User: The target is a Nudix hydrolase domain-containing protein from Archaea.

Target sequence: MTTQQIGVKAIIQQDNKILLMKRSSKYEHLEDAWDVPGGRINFGEEPLEGLKREIQEETGLELNQVNKILDTSTVFKDNTKHIVRITYFCSVKQGTAKISNEHTNLTWIPITQLNQLNFKDFLLKKTIKNIIQISNYK

Starting minibinder: GSSNEMTDEELKDLVEFILDQAENMTEEQKERFKREAKRLFERLKKEGLDKVDNVEREVQFLFLKIANQ

The predicted pose of the binder on its target:
């Protein structure tokens, strides 16, 4: 009847850059929208198990360390589907992010350039805004 | 910047995000949600946005109400 699921998202930082995803060129509007690795956890997975799996599946990278939870929030898909989102700040082990999915473009973006990008995900947009703000005060 | 009151542009972004995530809505329901969300926001502005605990949650509850019809 109604369901409650957990979604995890990864803010991966390396060398003052954040790893971003852009959907394939199939849909013009989606090419202007940036996102981060993530997805729903499977039944029986701990949140960090799901985070590690999603990072590997979408980027080919291996999770190194979770530094903290940046925020938690709620997304409704309809009147029966409630998604709790957990956004993690984390690092990855050494490796090259590429070629996990031909329809997903991966790019390391300097934090100083994030304000030039379009994020359609309202919750992610707020998280990115806070990341930019913190970096500007260093 | 500290958080400020939600703007009209931020409302539009929120509405578009909700509809992008939405499943099982008809086009009529989507158009109704857009209209009613704008009306809701205009009413909340008249009452004072500082008096509303969470405008985002009010908009999400409107979405759930319309999706249930």
């Amino acid at each position: 009847m109604t369901t409650q699921q957990i979604g995890v998202k990864a803010i991966i930082q390396q060398d003052n850059k954040i790893l971003l995803m852009k959907r394939s060129s199939k849909y013009e509007h989606l090419e202007d929208a940036w996102d981060v690795p993530g997805g729903r956890i499977n039944f029986g997975e701990e949140p960090l198990e799901g985070l590690k799996r999603e990072i590997q599946e979408e980027t080919g990278l291996e999770l190194n360390q979770v530094n903290k939870i940046l925020d938690t929030s709620t997304v409704f898909k309809d009147n029966t589907k409630h998604i709790v989102r957990i956004t993690y700040f984390c690092s990855v082990k050494q490796g090259t992010a590429k070629i996990s999915n031909e329809h997903t473009n991966l790019t390391w973006i300097p934090i100083t350039q994030l304000n030039q990008l379009n994020f359609k995900d309202f919750l992610l947009k707020k998280t990115i805004k806070n990341i930019i703000q913190i970096s500007n005060y260093k | 910047g500290s958080s400020n009151e939600m703007t009209d542009e931020e409302l539009k972004d929120l509405v578009e995000f909700i509809l992008d995530q939405a499943e099982n809505m008809t086009e009529e329901q989507k158009e109704r949600f857009k209209r009613e969300a704008k009306r809701l926001f205009e009413r909340l502005k008249k009452e004072g946005l500082d008096k509303v605990d969470n405008v985002e949650r009010e908009v999400q509850f409107l979405f759930l109400k319309i999706a249930n019809q």

All structures and binding outcomes here are predicted from modelled complexes, not measured.

In the first trial, is the effect of the binder substitutions Q21->N and F61->M on affinity positive, negative, or null?

Expert: Positive, by prediction. In helix 1, N21 keeps glutamine's contact with target V75 and hydrogen bond to K77. In helix 3, flexible M61 reaches target F76, whereas phenylalanine has no steady partner. Binder V52 also meets target F122, and binder D53 pairs with target K126. The added contacts may explain the gain, though neither substitution can be credited alone. This variant becomes the parent, the design that the next trial builds on.

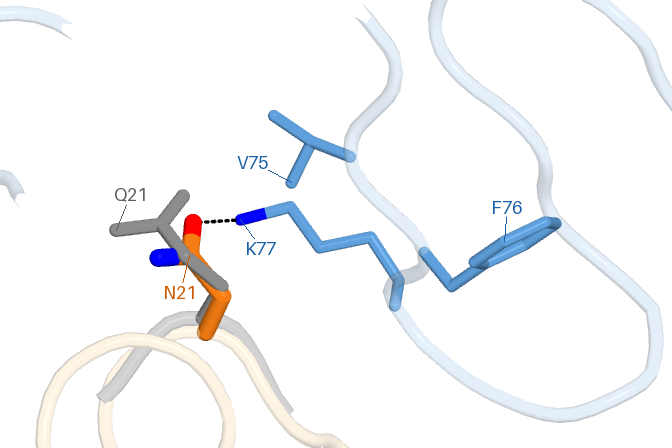
Q21->N beside target V75, F76 and K77, with the old side chain gray, the new one orange and target residues blue. Dashes in these pictures mark polar contacts in a single prediction; the discussion ignores those that don't recur across predictions.

User: Is the N21->E, N68->A variant predicted to be the better binder?

Expert: Yes, predicted better. Binder E21 stays against target V75 and makes both a backbone hydrogen bond and a salt bridge with K77. In helix 3, A68 still touches target N79 but gives up asparagine's hydrogen bond. The new charge pair plausibly outweighs that loss. Both substitutions carry forward.

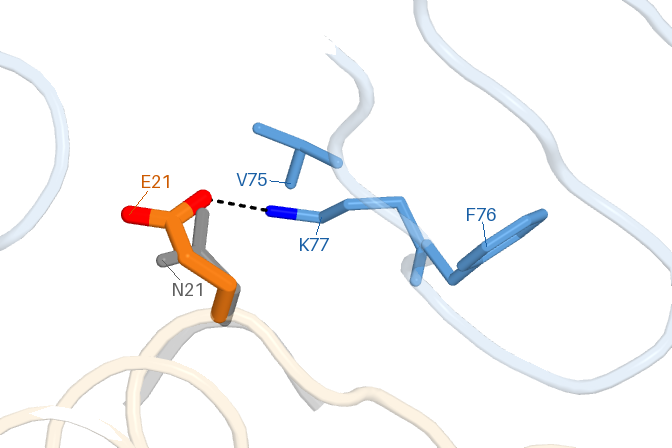
N21->E beside target V75, F76 and K77.

User: What happens to binding when the binder carries E23->D and E56->D?

Expert: Predicted binding deteriorates sharply. Both acids become one carbon shorter. In the binder's loop, D23 keeps the backbone hydrogen bond with target K77 but loses the salt bridge to K81, while D56 in helix 3 retains target F122 and K126. Hydrogen bonds from binder N24 to target D78 and binder Q60 to target T74 also disappear. Reach may matter here, and the parent stays.

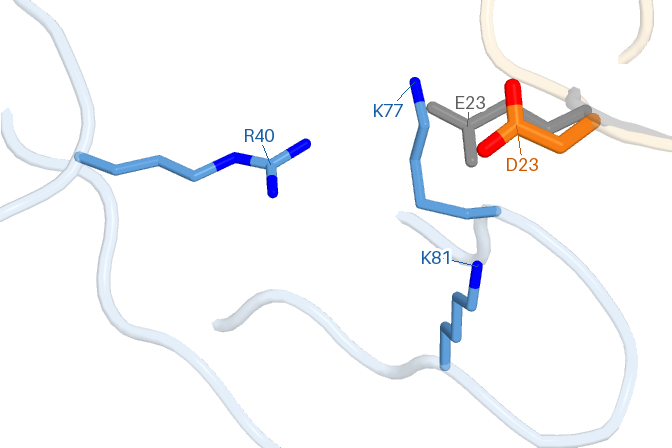
E23->D with target R40, K77 and K81.

User: Real talk, are E10->M and E23->W bad news for binding?

Expert: Yes, modelled binding suffers badly. In helix 1, M10 trades a salt bridge with target K129 for contact with F122. Bulky W23 only grazes target D78, giving up the K77 backbone bond and K81 salt bridge, and binder E21 and N24 lose hydrogen bonds too. Added hydrophobic surface apparently cannot replace these polar links, so neither substitution is kept.

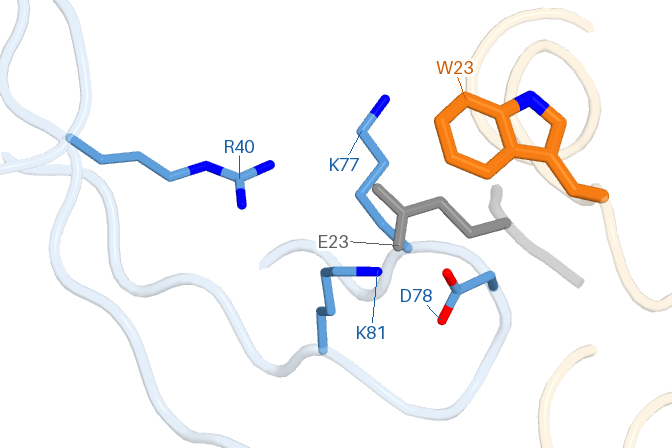
E23->W with target R40, K77, D78 and K81.

User: Is binding impaired by K65->R?

Expert: No, it's predicted to be preserved. Neither side chain at this helix 3 position contacts the target steadily, and the charge is unchanged. The parent keeps K65.

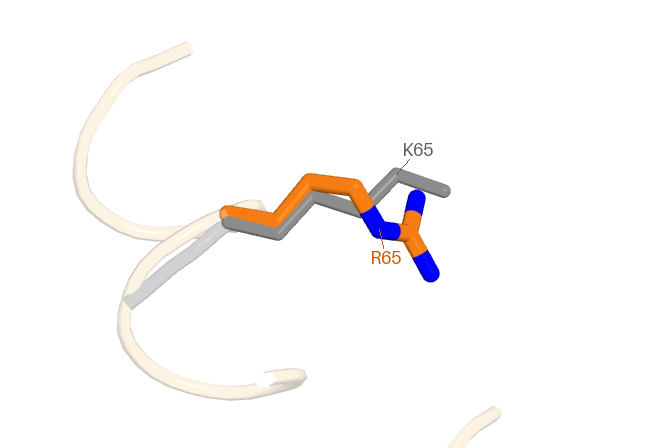
K65->R, with no target residue close enough to draw.

User: Is E21->Q with M61->Y an upgrade over the parent?

Expert: No, it's a predicted downgrade. Neutral Q21 still touches target V75 and hydrogen-bonds to K77, but cannot form the salt bridge. Binder Y61 loses methionine's contact with target F76. Like the original phenylalanine, it finds no steady partner, suggesting that rings fit poorly here. Both are dropped.

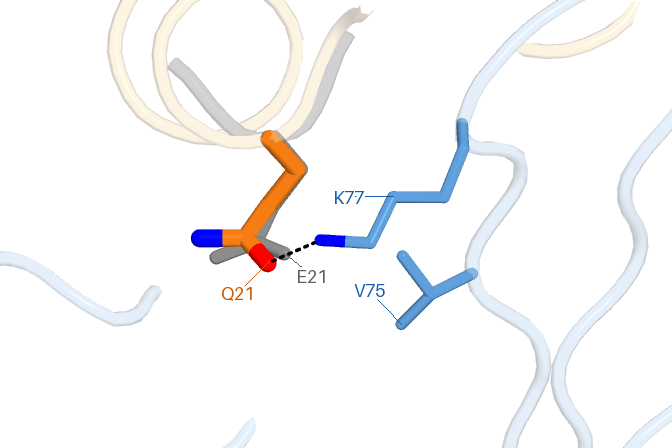
E21->Q beside target V75 and K77.

User: Is the effect of E56->V on affinity positive, negative, or null?

Expert: Positive, as modelled. Binder V56 gives up the salt bridge with target K126 but stays against F122. Binder V52 now leans on target K126, and binder L64 and A67 reach target N79. A compact nonpolar group probably suits the F122 ring better than an acid does, and binder D53 still offers that lysine a charge partner. This is the new parent.

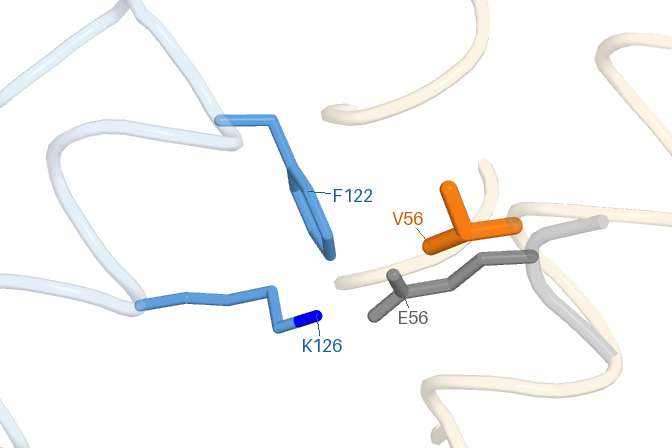
E56->V beside target F122 and K126.

User: Is the F63->Y, L64->F variant predicted to be the better binder?

Expert: No, predicted far worse. In helix 3, Y63 keeps target F76 and D78 but hydrogen-bonds to the K77 backbone instead of resting against that residue. Binder F64 touches target F76 and N79, as leucine does. Elsewhere, binder E21 loses its backbone bond to target K77, and binder M61 leaves target F76. The larger side chains may crowd this patch, and the parent stands.

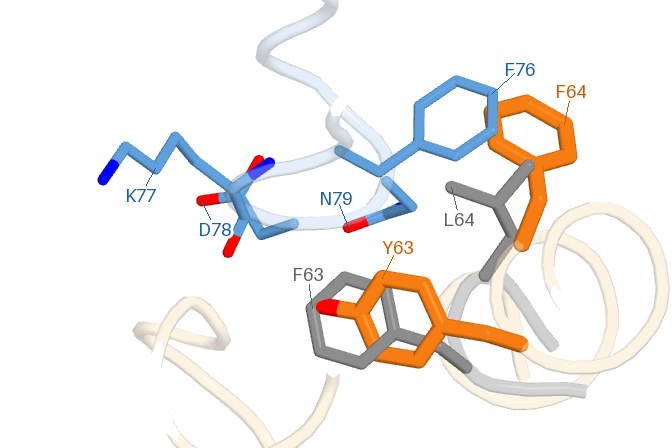
F63->Y and L64->F with target F76, K77, D78 and N79.

User: What happens to binding with L14->N?

Expert: It's expected to deteriorate. In helix 1, N14 still touches target F122, but a polar amide is probably a poorer partner for the ring than leucine. New contacts form with target H29 and L30, while binder D13, V52 and M61 lose theirs with target F122, K126 and F76, respectively. Leucine stays.

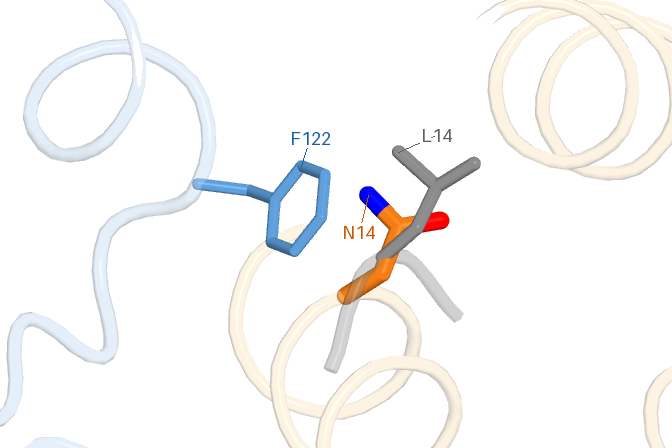
L14->N beside target F122.

User: Are D13->N and A22->K bad news for binding?

Expert: Yes, predicted binding suffers heavily. In helix 1, N13 loses aspartate's salt bridge with target K125 and only brushes F122. In the loop, where alanine hardly reaches target K77, K22 lies against it and hydrogen-bonds to the target's F76 backbone, but binder E21, E23 and N24 all lose contacts. Lost charge pairing, a disturbed loop or both could be responsible. Neither is kept.

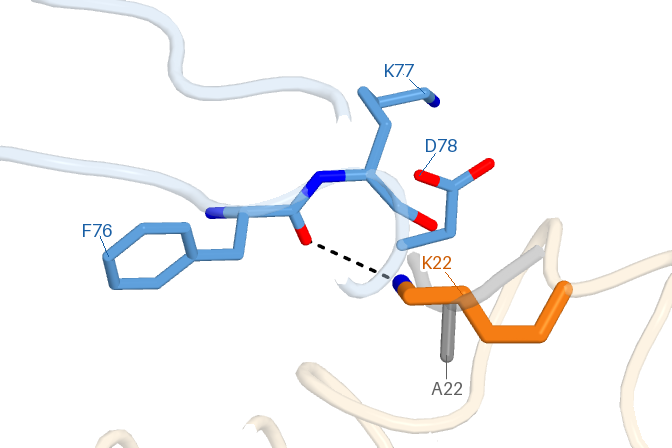
A22->K with target F76, K77 and D78.

User: Is binding impaired by M6->L and A22->E?

Expert: Yes, severely impaired in the prediction. Near the binder's N terminus, L6 touches target F122 as methionine does. Binder E22 gains contact with target D78 and a hydrogen bond to its backbone, but binder E21 loses target V75 and both its backbone bond and salt bridge to K77. A larger residue at 22 again seems to unseat its neighbour. The parent is unchanged.

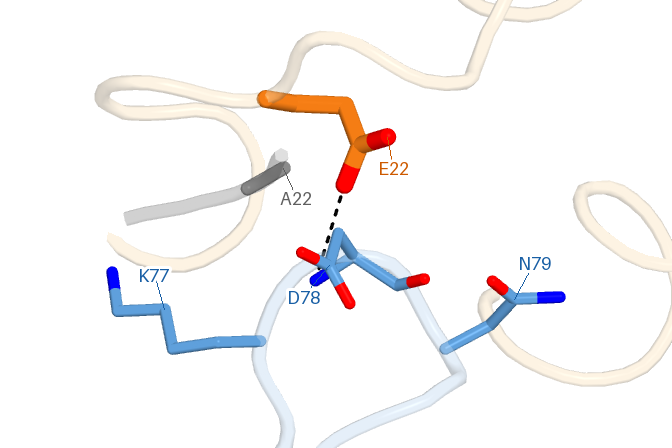
A22->E with target K77, D78 and N79.

User: Is L14->D with E23->D an upgrade over the parent?

Expert: No, it's a large predicted downgrade. Binder D14 stays by target F122 and pairs with K125, but the pose shifts: binder D13 loses both of those partners, and binder M6 loses F122. Binder D23 keeps the target K77 backbone bond and, this time, the K81 salt bridge, so shortening does not always break it. A charge beside the aromatic ring may be the greater problem. Both are discarded.

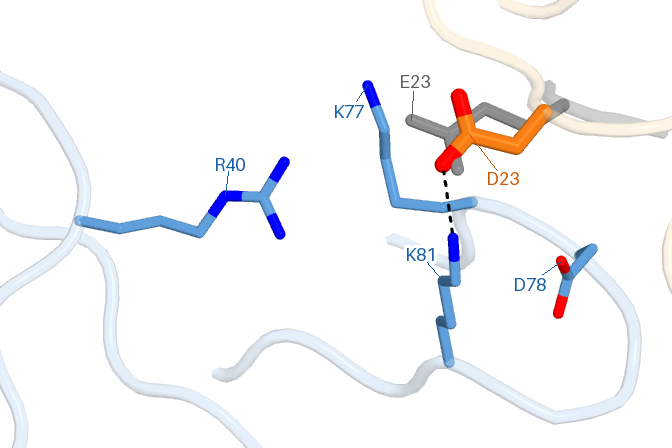
E23->D with target R40, K77, D78 and K81.

User: Is the effect of G1->R and L14->E on affinity positive, negative, or null?

Expert: Strongly negative, by prediction. In the parent, G1 has no steady partner and L14 rests on target F122. The variant cannot be placed reliably on the target, so contacts cannot explain the result, although it fits the other polar replacements of L14. The parent stays.

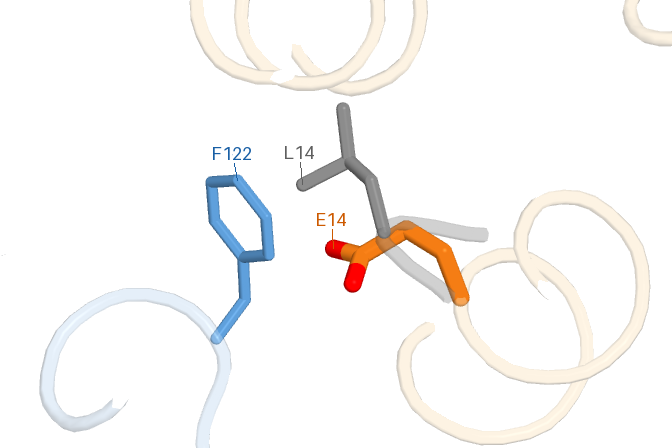
L14->E beside target F122.

User: Is the E21->V, E23->K variant predicted to be the better binder?

Expert: No, predicted much worse. Binder V21 merely touches target K77, without the salt bridge, backbone bond or V75 contact. Binder K23 keeps its backbone bond to target K77 but loses the K81 salt bridge. Removing both acids and adding a positive charge probably clashes with these lysines. Neither carries forward.

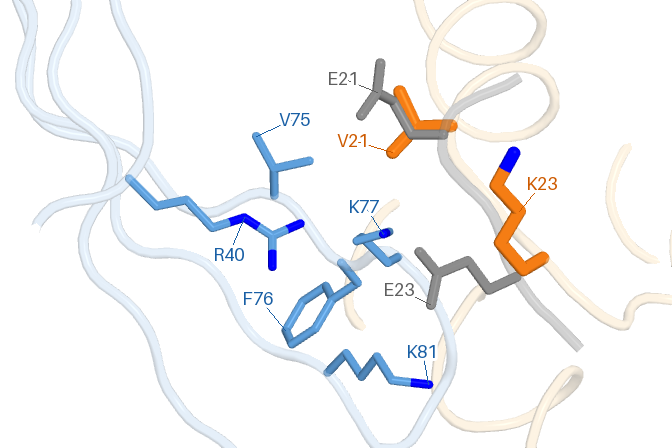
E23->K and E21->V with target R40, V75, F76, K77 and K81.

User: What happens to binding when the binder carries A22->I and Q60->N?

Expert: Computed binding deteriorates greatly. Binder I22 makes fuller contact with target K77 than alanine does. In helix 3, N60 still touches target F76 but loses the hydrogen bond to the T74 backbone, probably because it is shorter. Binder D13, V52 and M61 lose contacts too. Either substitution could be responsible, and both are dropped.

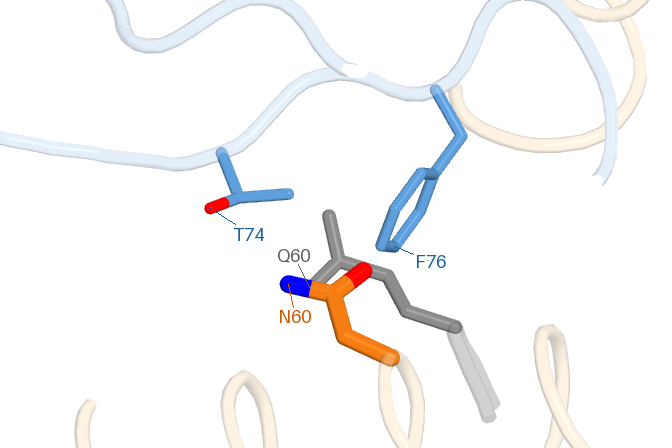
Q60->N beside target T74 and F76.

User: Are G1->P and Q60->K bad news for binding?

Expert: Yes, binding is predicted to suffer. Binder P1, like glycine, has no steady partner, and K60 keeps glutamine's contacts with target T74 and F76, so the local contacts don't explain the drop. It may reflect losses elsewhere, as binder D13, M61 and A67 part from target F122, F76 and N79, respectively. The parent is retained.

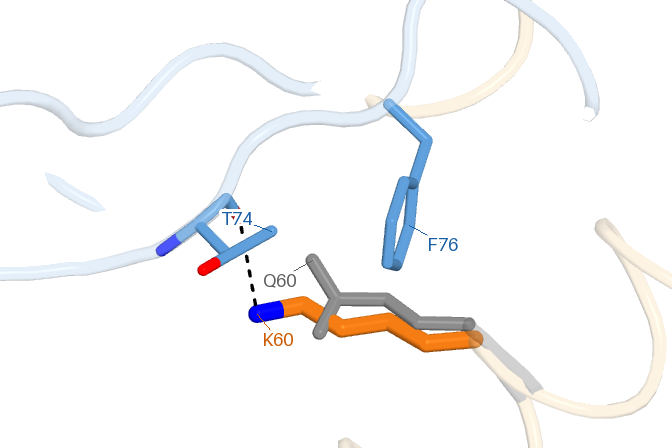
Q60->K beside target T74 and F76.

User: Which design is best overall, and what does this target want from a binder?

Expert: The best carries Q21->E, E56->V, F61->M and N68->A. It is predicted to bind far better than the start, with a confidently modelled interface.

Final sequence: GSSNEMTDEELKDLVEFILDEAENMTEEQKERFKREAKRLFERLKKEGLDKVDNVVREVQMLFLKIAAQ

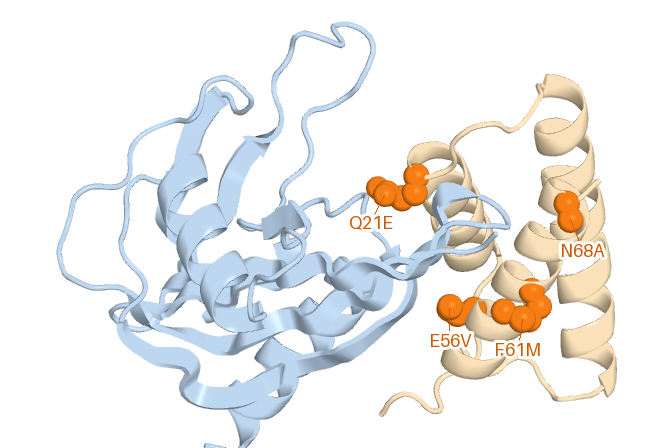
The whole final complex, with the target pale blue, the binder pale orange and side chains that differ from the start as orange spheres.

The predictions favor nonpolar cover for two target rings. On the helical side, target F122 is met by binder M6, L14, F17, V52 and V56. Single substitutions give the clearest evidence here: leucine over asparagine at 14, and valine over glutamate at 56, even at the cost of a salt bridge. On the strand side, target F76 is met by binder M61, F63 and L64, alongside Q60, whose amide reaches the target's T74 backbone.

Around these patches, the predictions favor acids facing lysines: binder E21 and E23 with target K77 and K81, and binder E10, D13 and D53 with target K129, K125 and K126, respectively.

They disfavor polar or charged residues at binder position 14. Judging only from paired substitutions, they also disfavor replacing D13, E21, E23 or Q60, enlarging A22, placing a ring at 61, and adding bulk at 63 and 64 together.